# Editing a minibinder against a EutP/PduV family protein

The target was the EutP/PduV family microcompartment system protein from Enterococcus malodoratus.

Target sequence: MRRHIMIMGPANSGKSTAANWLNETNRTLKKTQDTIYGKYTIDTPSAYLENDWMYRYLFSISQTAGRLLCLVDGKRTTNLYPPNFVKAFNCPAVGLIKSPDTEDEKRIAIEYLKAAGVDEWYVFDLKDEKLKTMKDQWIAELGGKDEVYH

Starting minibinder: DEDDDEEEEKVMQRLLKALEKAFKSGEKIVKKSKDKKSDEEIKKQLEELFKQKEKSFQDSNKDSKIDLDEVESIFNNAFEQVVDYVFKKRQ

Every verdict on binding comes from a predicted interface, so structures and outcomes alike are computed rather than measured.

## Along the binder's first and third helices

The first edit, Leu15Phe, enlarged a residue on helix 1 that had no steady contact with the target. Its predicted effect on binding was favorable, and this variant replaced the starting design as the baseline. The new ring only grazed target Thr64, but on helix 3, binder Ile74 now packed against target Gln63 and binder Gln81 hydrogen-bonded to target Ser60. The benefit may therefore have come indirectly, through a change in how the helices sat.

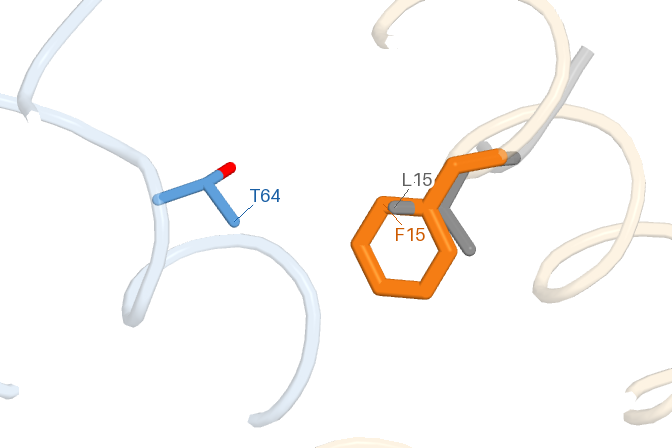
Leu15Phe beside target Thr64, with the old side chain in gray, the new one in orange and the target in blue. Dashes in these pictures mark polar contacts in a single prediction; only those that persist from model to model count as bonds in the text.

Tyr85Gln removed an aromatic ring on helix 3 that lay against target Asp52, Trp53 and Arg56. The computed verdict was a loss of binding, and the edit was dropped. Glutamine still reached Trp53 and Arg56 but not Asp52, while target Trp53 lost binder Leu46 and gained binder Val86. A narrow, flexible amide probably covered this patch less well than a broad ring.

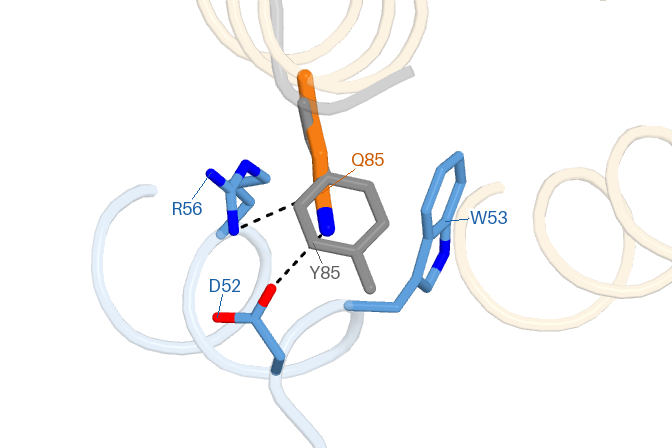
Tyr85Gln with target Asp52, Trp53 and Arg56.

Glu9Ala trimmed an acidic residue on helix 1 that rested against target Lys39. For predicted binding the edit was neutral, so the baseline stood. Alanine touched target Tyr37 instead, and binder Met12 came away from target Thr64. Despite the opposite charges, the glutamate's contact with the lysine seemed to be worth little.

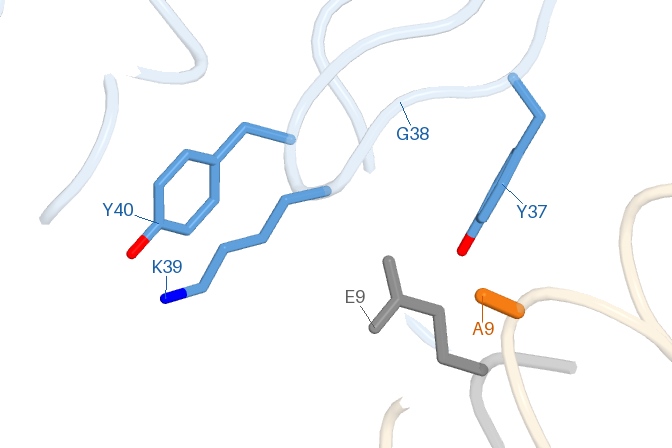
Glu9Ala with target Tyr37, Gly38, Lys39 and Tyr40.

Val82Pro replaced a helix 3 residue that packed against target Trp53. This variant was predicted to bind far more weakly than the baseline. Proline made no steady target contact, and its neighbors suffered too: binder Gln81 lost target Arg56 and Ser60, and binder Tyr85 lost its packing against target Asp52. Proline lacks the backbone amide hydrogen that a helix relies on, so it probably distorted this whole stretch.

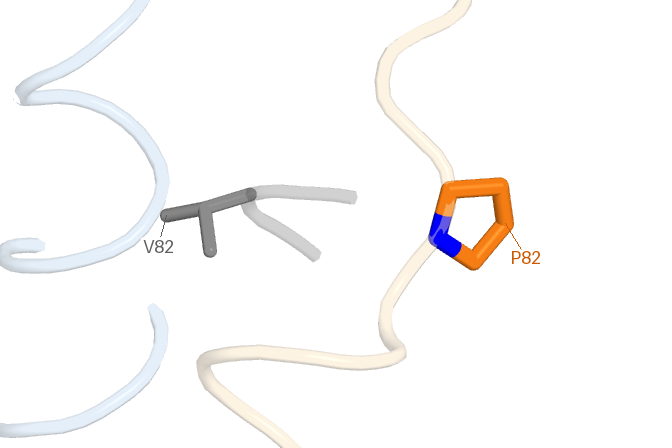
Val82Pro, with the old binder laid onto the new pose and no target residue near enough to draw.

Glu9Tyr put an aromatic ring in place of the glutamate beside target Lys39. The modelled effect on binding was negligible, and glutamate stayed. Tyrosine packed against target Arg2, Lys39 and Tyr40; binder Met12 gained target His4, while binder Glu20 lost its packing against target Asp34. With small and large replacements faring alike, position 9 looked peripheral.

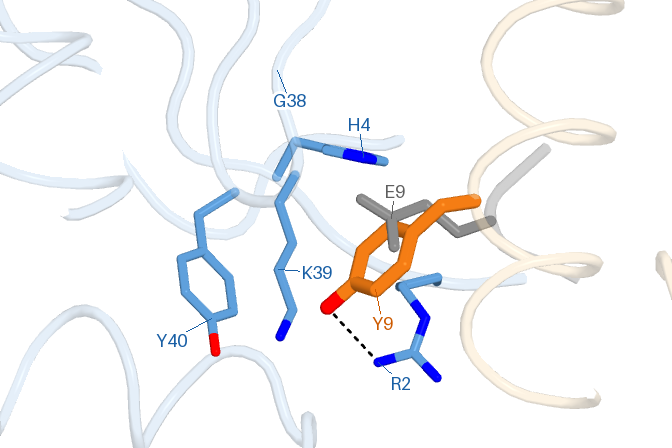
Glu9Tyr with target Arg2, His4, Gly38, Lys39 and Tyr40.

## The surface around target Tyr57

Phe23Lys brought a positive charge to helix 1, where the phenylalanine lay against target Met54, Arg56, Tyr57 and Ser60 and made a backbone hydrogen bond to target Trp53. The prediction was a large loss of binding. The variant could not be placed reliably on the target, leaving no new contacts to interpret. Most likely the site needed the ring's broad nonpolar face and was a poor place to bury a charge.

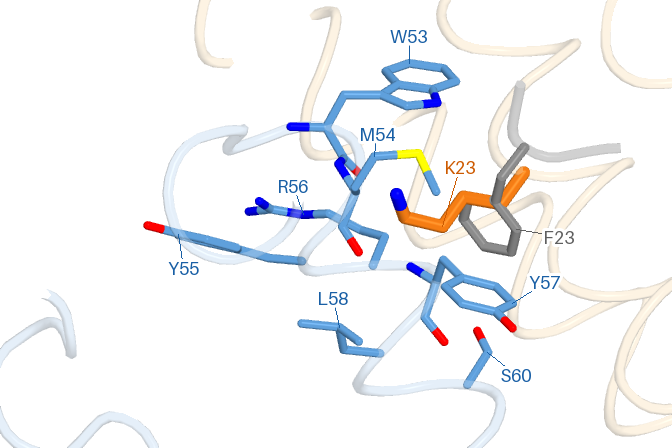
Phe23Lys laid onto the earlier design's pose, with target Trp53, Met54, Tyr55, Arg56, Tyr57, Leu58 and Ser60.

Phe23Asp put the opposite charge into the same site, next to target Arg56. For predicted binding this was severely detrimental, and Phe23 remained. Again no trustworthy pose emerged. Since neither charge was tolerated, repulsion from the arginine could not be the whole explanation; lost ring packing and the cost of stripping water from a charged group would fit both variants.

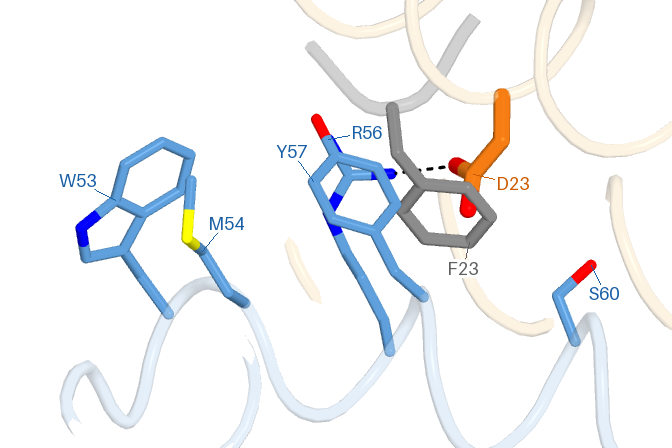
Phe23Asp with target Trp53, Met54, Arg56, Tyr57 and Ser60.

Leu16Phe enlarged a helix 1 residue that touched target Tyr37, Ile42 and Ile61 and made a backbone hydrogen bond to Tyr37. The variant's modelled binding was on par with the baseline, and it was not kept. Phenylalanine packed against the same residues without the hydrogen bond. Binder Glu8 gained a salt bridge to target Arg2, and binder Met12 lost target Thr64. The extra bulk apparently fitted but offered no net advantage.

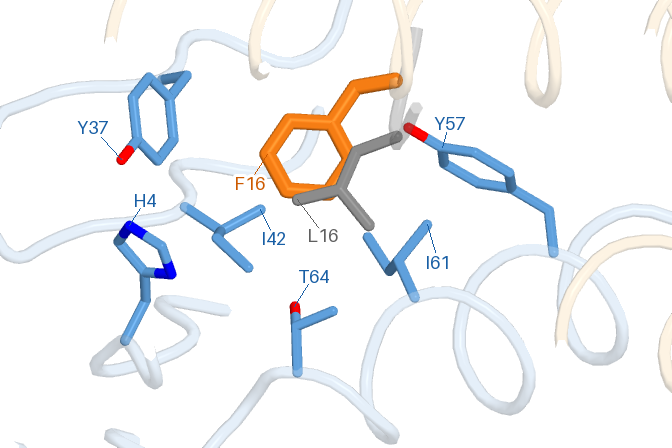
Leu16Phe with target His4, Tyr37, Ile42, Tyr57, Ile61 and Thr64.

Leu19Phe made the same substitution a turn further along, where leucine only brushed target Tyr57 and Ile61. Its computed effect on binding was unfavorable, so leucine stayed. The ring did pack against target Tyr57, Ser60 and Ile61, but binder Leu16 lost target Ile61 and binder Met12 lost target Thr64. It may have acted as a wedge, making its own contacts at the expense of the surrounding fit.

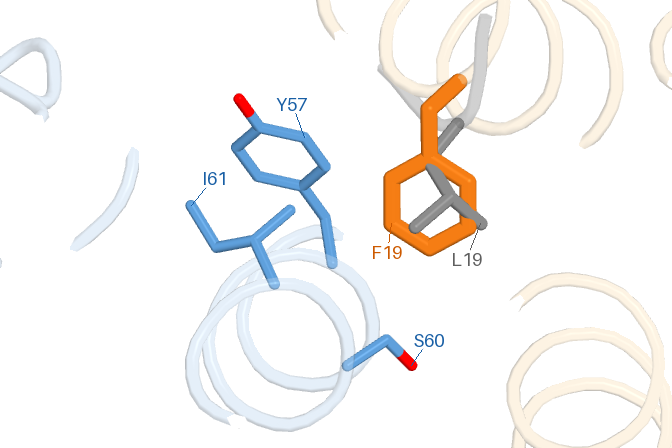
Leu19Phe with target Tyr57, Ser60 and Ile61.

## Contacts with target Asp52, Gln63 and Asp34

Lys89Gln removed the charge near the end of helix 3 that formed a salt bridge with target Asp52. The prediction was no change in binding, and the baseline stood. Glutamine made only glancing contact with Asp52, while binder Lys24 picked up target Met54. Salt bridges exposed to water often contribute little, and this may have been such a case.

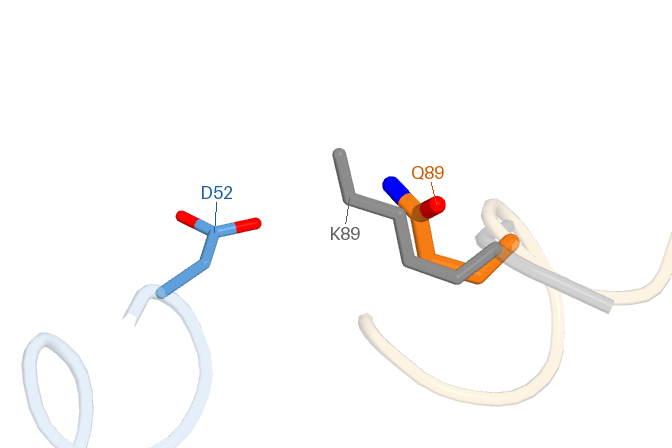
Lys89Gln with target Asp52.

Ile74Asn placed a polar amide on helix 3, where isoleucine packed against target Gln63. For modelled binding the edit was detrimental, and it was discarded. Asparagine merely skimmed target Met1, Ser60 and Gln63. Binder Gln81 lost its hydrogen bond to target Ser60, although binder Lys24 gained target Met54. The isoleucine's nonpolar bulk probably helped seat helix 3, even against a polar partner.

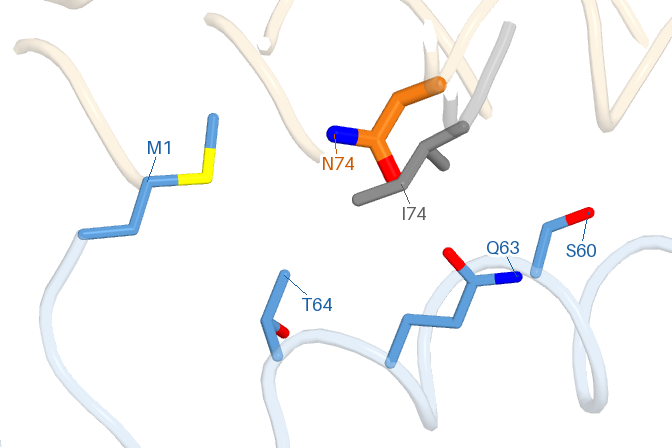
Ile74Asn with target Met1, Ser60, Gln63 and Thr64.

Lys24Ala cut back a helix 1 lysine that formed a salt bridge with target Asp34, hydrogen-bonded to the backbone of target Gln33, and both packed against and hydrogen-bonded to target Tyr48. This variant was expected to bind about as well as the baseline, which was retained. Alanine had no steady target contact, and binder Leu46 lost target Trp53. However, binder Lys17 took over the salt bridge, and hydrogen bonds appeared from binder Gln13 to the backbone of target Tyr37 and from binder Tyr85 to target Asp52. These gains plausibly offset the loss.

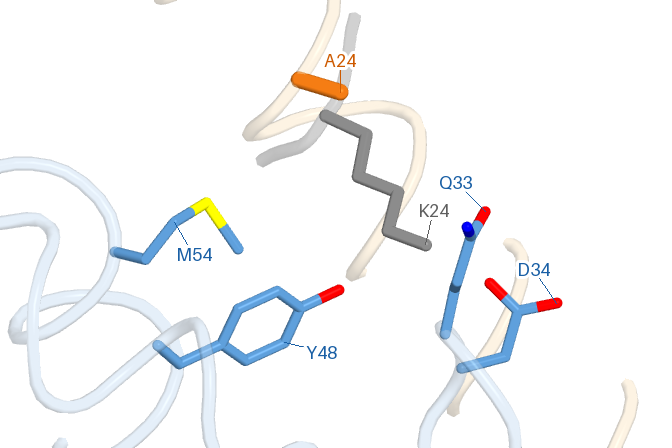
Lys24Ala with target Gln33, Asp34, Tyr48 and Met54.

## The target loop around Thr35 and Tyr37

Leu16Ala shortened the side chain that lay against target Tyr37, Ile42 and Ile61. Its predicted effect on binding was favorable, making Leu15Phe + Leu16Ala the baseline. Alanine gave up the isoleucines and the backbone hydrogen bond, and packed against target Thr35 and Tyr37. Binder Gln13 switched from packing against Tyr37 to hydrogen-bonding with the backbone of Thr35 and Tyr37, and binder Glu9 reached target Gly38. The small side chain probably let helix 1 approach this loop more closely than leucine or phenylalanine had allowed.

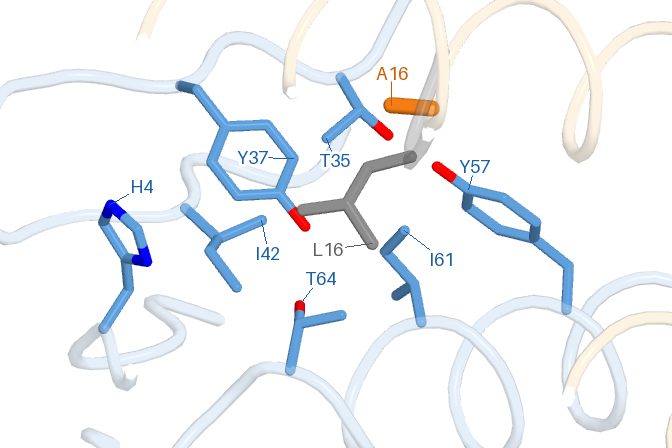
Leu16Ala with target His4, Thr35, Tyr37, Ile42, Tyr57, Ile61 and Thr64.

Gln13Leu exchanged the glutamine bonded to the backbone of target Thr35 and Tyr37 for a nonpolar residue of similar size. The computed result was a large loss of binding, and glutamine stayed. Leucine packed against target His4 and Tyr37, while binder Ala16 lost target Thr35 and binder Glu9 lost target Gly38. A loop's exposed backbone needs polar partners, and a side chain unable to hydrogen-bond apparently undid the close fit.

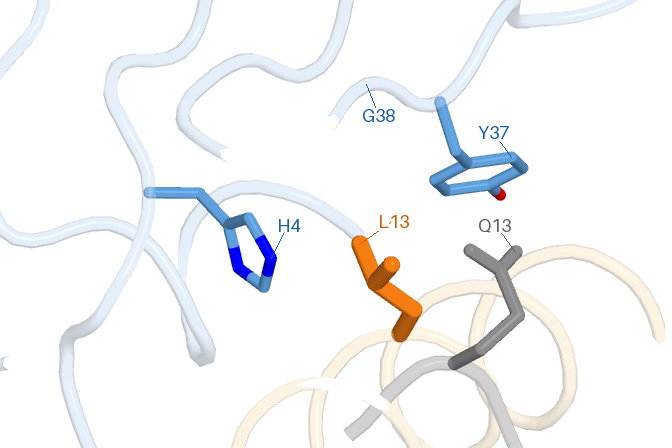
Gln13Leu, with the old binder laid onto the new pose, beside target His4, Tyr37 and Gly38.

## Around the target's N-terminus, Ser60 and Tyr37

Met12Leu introduced a branched side chain on helix 1, where methionine touched target Met1, Tyr37 and Thr64. For predicted binding it was neutral, and it was not carried forward. Leucine kept Met1 and Tyr37 but lost Thr64. That contact had also vanished without penalty in Glu9Ala and Leu16Phe, so it seemed dispensable.

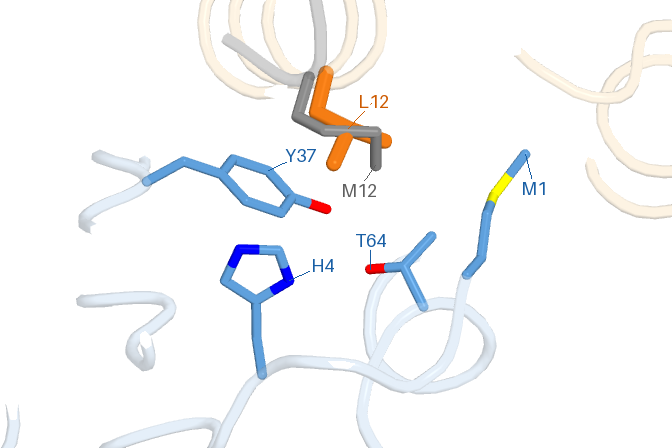
Met12Leu with target Met1, His4, Tyr37 and Thr64.

Glu8Tyr changed a residue early in helix 1 that had no steady target contact in the baseline. The variant's computed binding was about level with that of the baseline, which stood. Tyrosine packed against target Arg2 and hydrogen-bonded to its backbone. Polar contacts shuffled elsewhere: binder Asp5 paired with target Arg2, binder Lys17 replaced Lys24 as the partner of target Asp34, and binder Glu27 lost its hydrogen bond to target Asn51. Gains and losses may simply have cancelled.

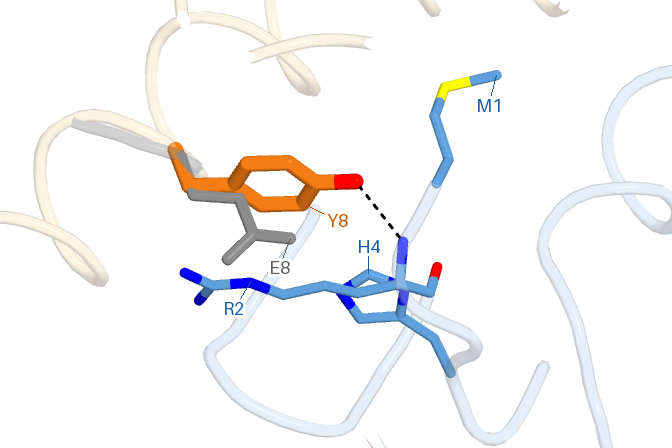
Glu8Tyr with target Met1, Arg2 and His4.

Asn77Tyr added a ring on helix 3, where asparagine lightly touched target Ser60 and Gln63. The predicted effect on binding was negligible, and asparagine stayed. Tyrosine packed against target Phe59 and Ser60, but binder Gln81 lost its hydrogen bond to that serine, and target Trp53 traded packing with binder Val86 for packing with binder Phe23. The ring seemed to redistribute contacts without improving the overall fit.

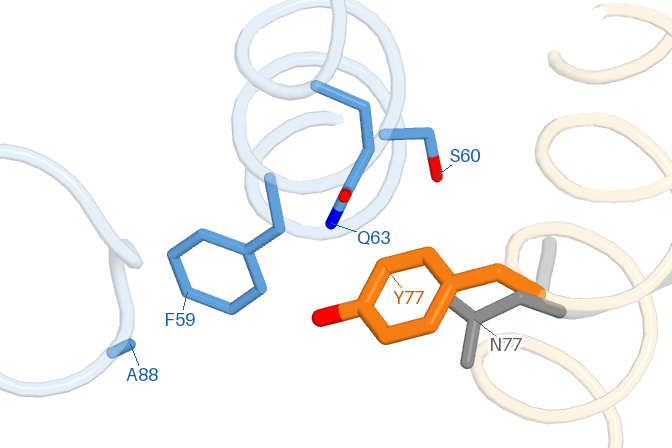
Asn77Tyr with target Phe59, Ser60, Gln63 and Ala88.

Gln13Asn shortened the amide side chain that bonded to the backbone of target Thr35 and Tyr37. The modelled verdict was no change in binding, so the baseline held. Asparagine lost Thr35 but kept a hydrogen bond to the Tyr37 backbone and packed against that residue, while binder Asn77 gained a hydrogen bond to target Gln63. Set beside Gln13Leu, this suggested that the ability to hydrogen-bond to the loop mattered more than exact length.

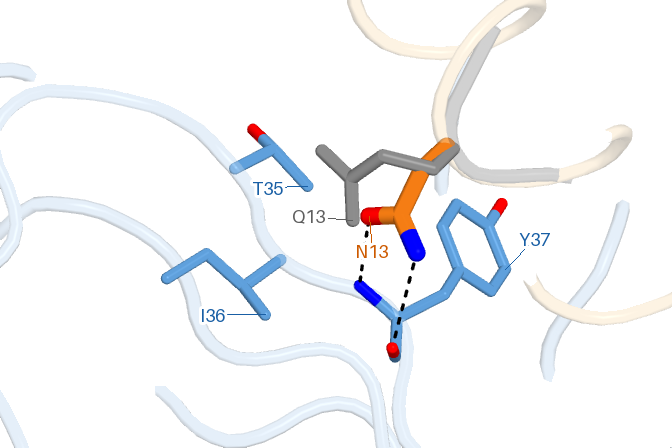
Gln13Asn with target Thr35, Ile36 and Tyr37.

## The interface as a whole

The best design was Leu15Phe + Leu16Ala, which had a confidently modelled interface and was predicted to bind better than the starting minibinder.

Final sequence: DEDDDEEEEKVMQRFAKALEKAFKSGEKIVKKSKDKKSDEEIKKQLEELFKQKEKSFQDSNKDSKIDLDEVESIFNNAFEQVVDYVFKKRQ

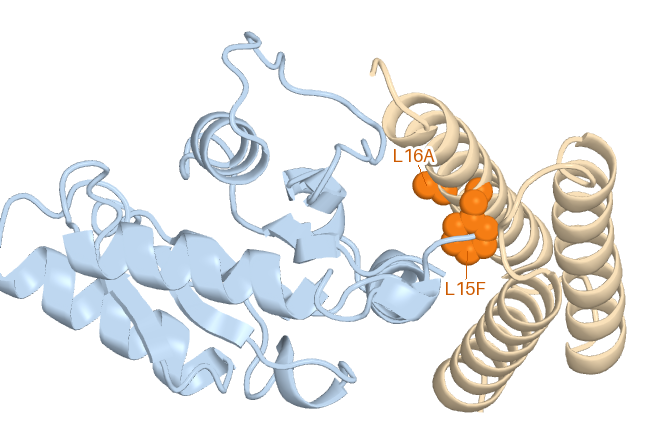
The final complex, with the target in pale blue, the binder in pale orange and the side chains from Leu15Phe + Leu16Ala as orange spheres.

The predictions favor aromatic and nonpolar residues against the target's helical surface from Asp52 to Thr64. Binder Phe23 appears central, with Tyr85 covering target Asp52, Trp53 and Arg56, Val82 against target Trp53, and Ile74 against target Ser60 and Gln63. The preferred size varies along helix 1: phenylalanine at 15, alanine at 16, and leucine rather than phenylalanine at 19.

Against the target loop at Thr35 and Tyr37, they favor that small residue at binder position 16 together with an amide at 13, either glutamine or asparagine, to bond with the target backbone. Binder Glu20 also hydrogen-bonded to target Thr35 and Tyr48, but it was never edited, so its contribution is untested.

The predictions argue against a charge at binder position 23, proline at 82 and leucine at 13 above all, and also against amides in place of Ile74 or Tyr85. The edits tried at binder positions 8, 9, 12, 24, 77 and 89 left predicted binding about the same, even when they removed a salt bridge or added a ring.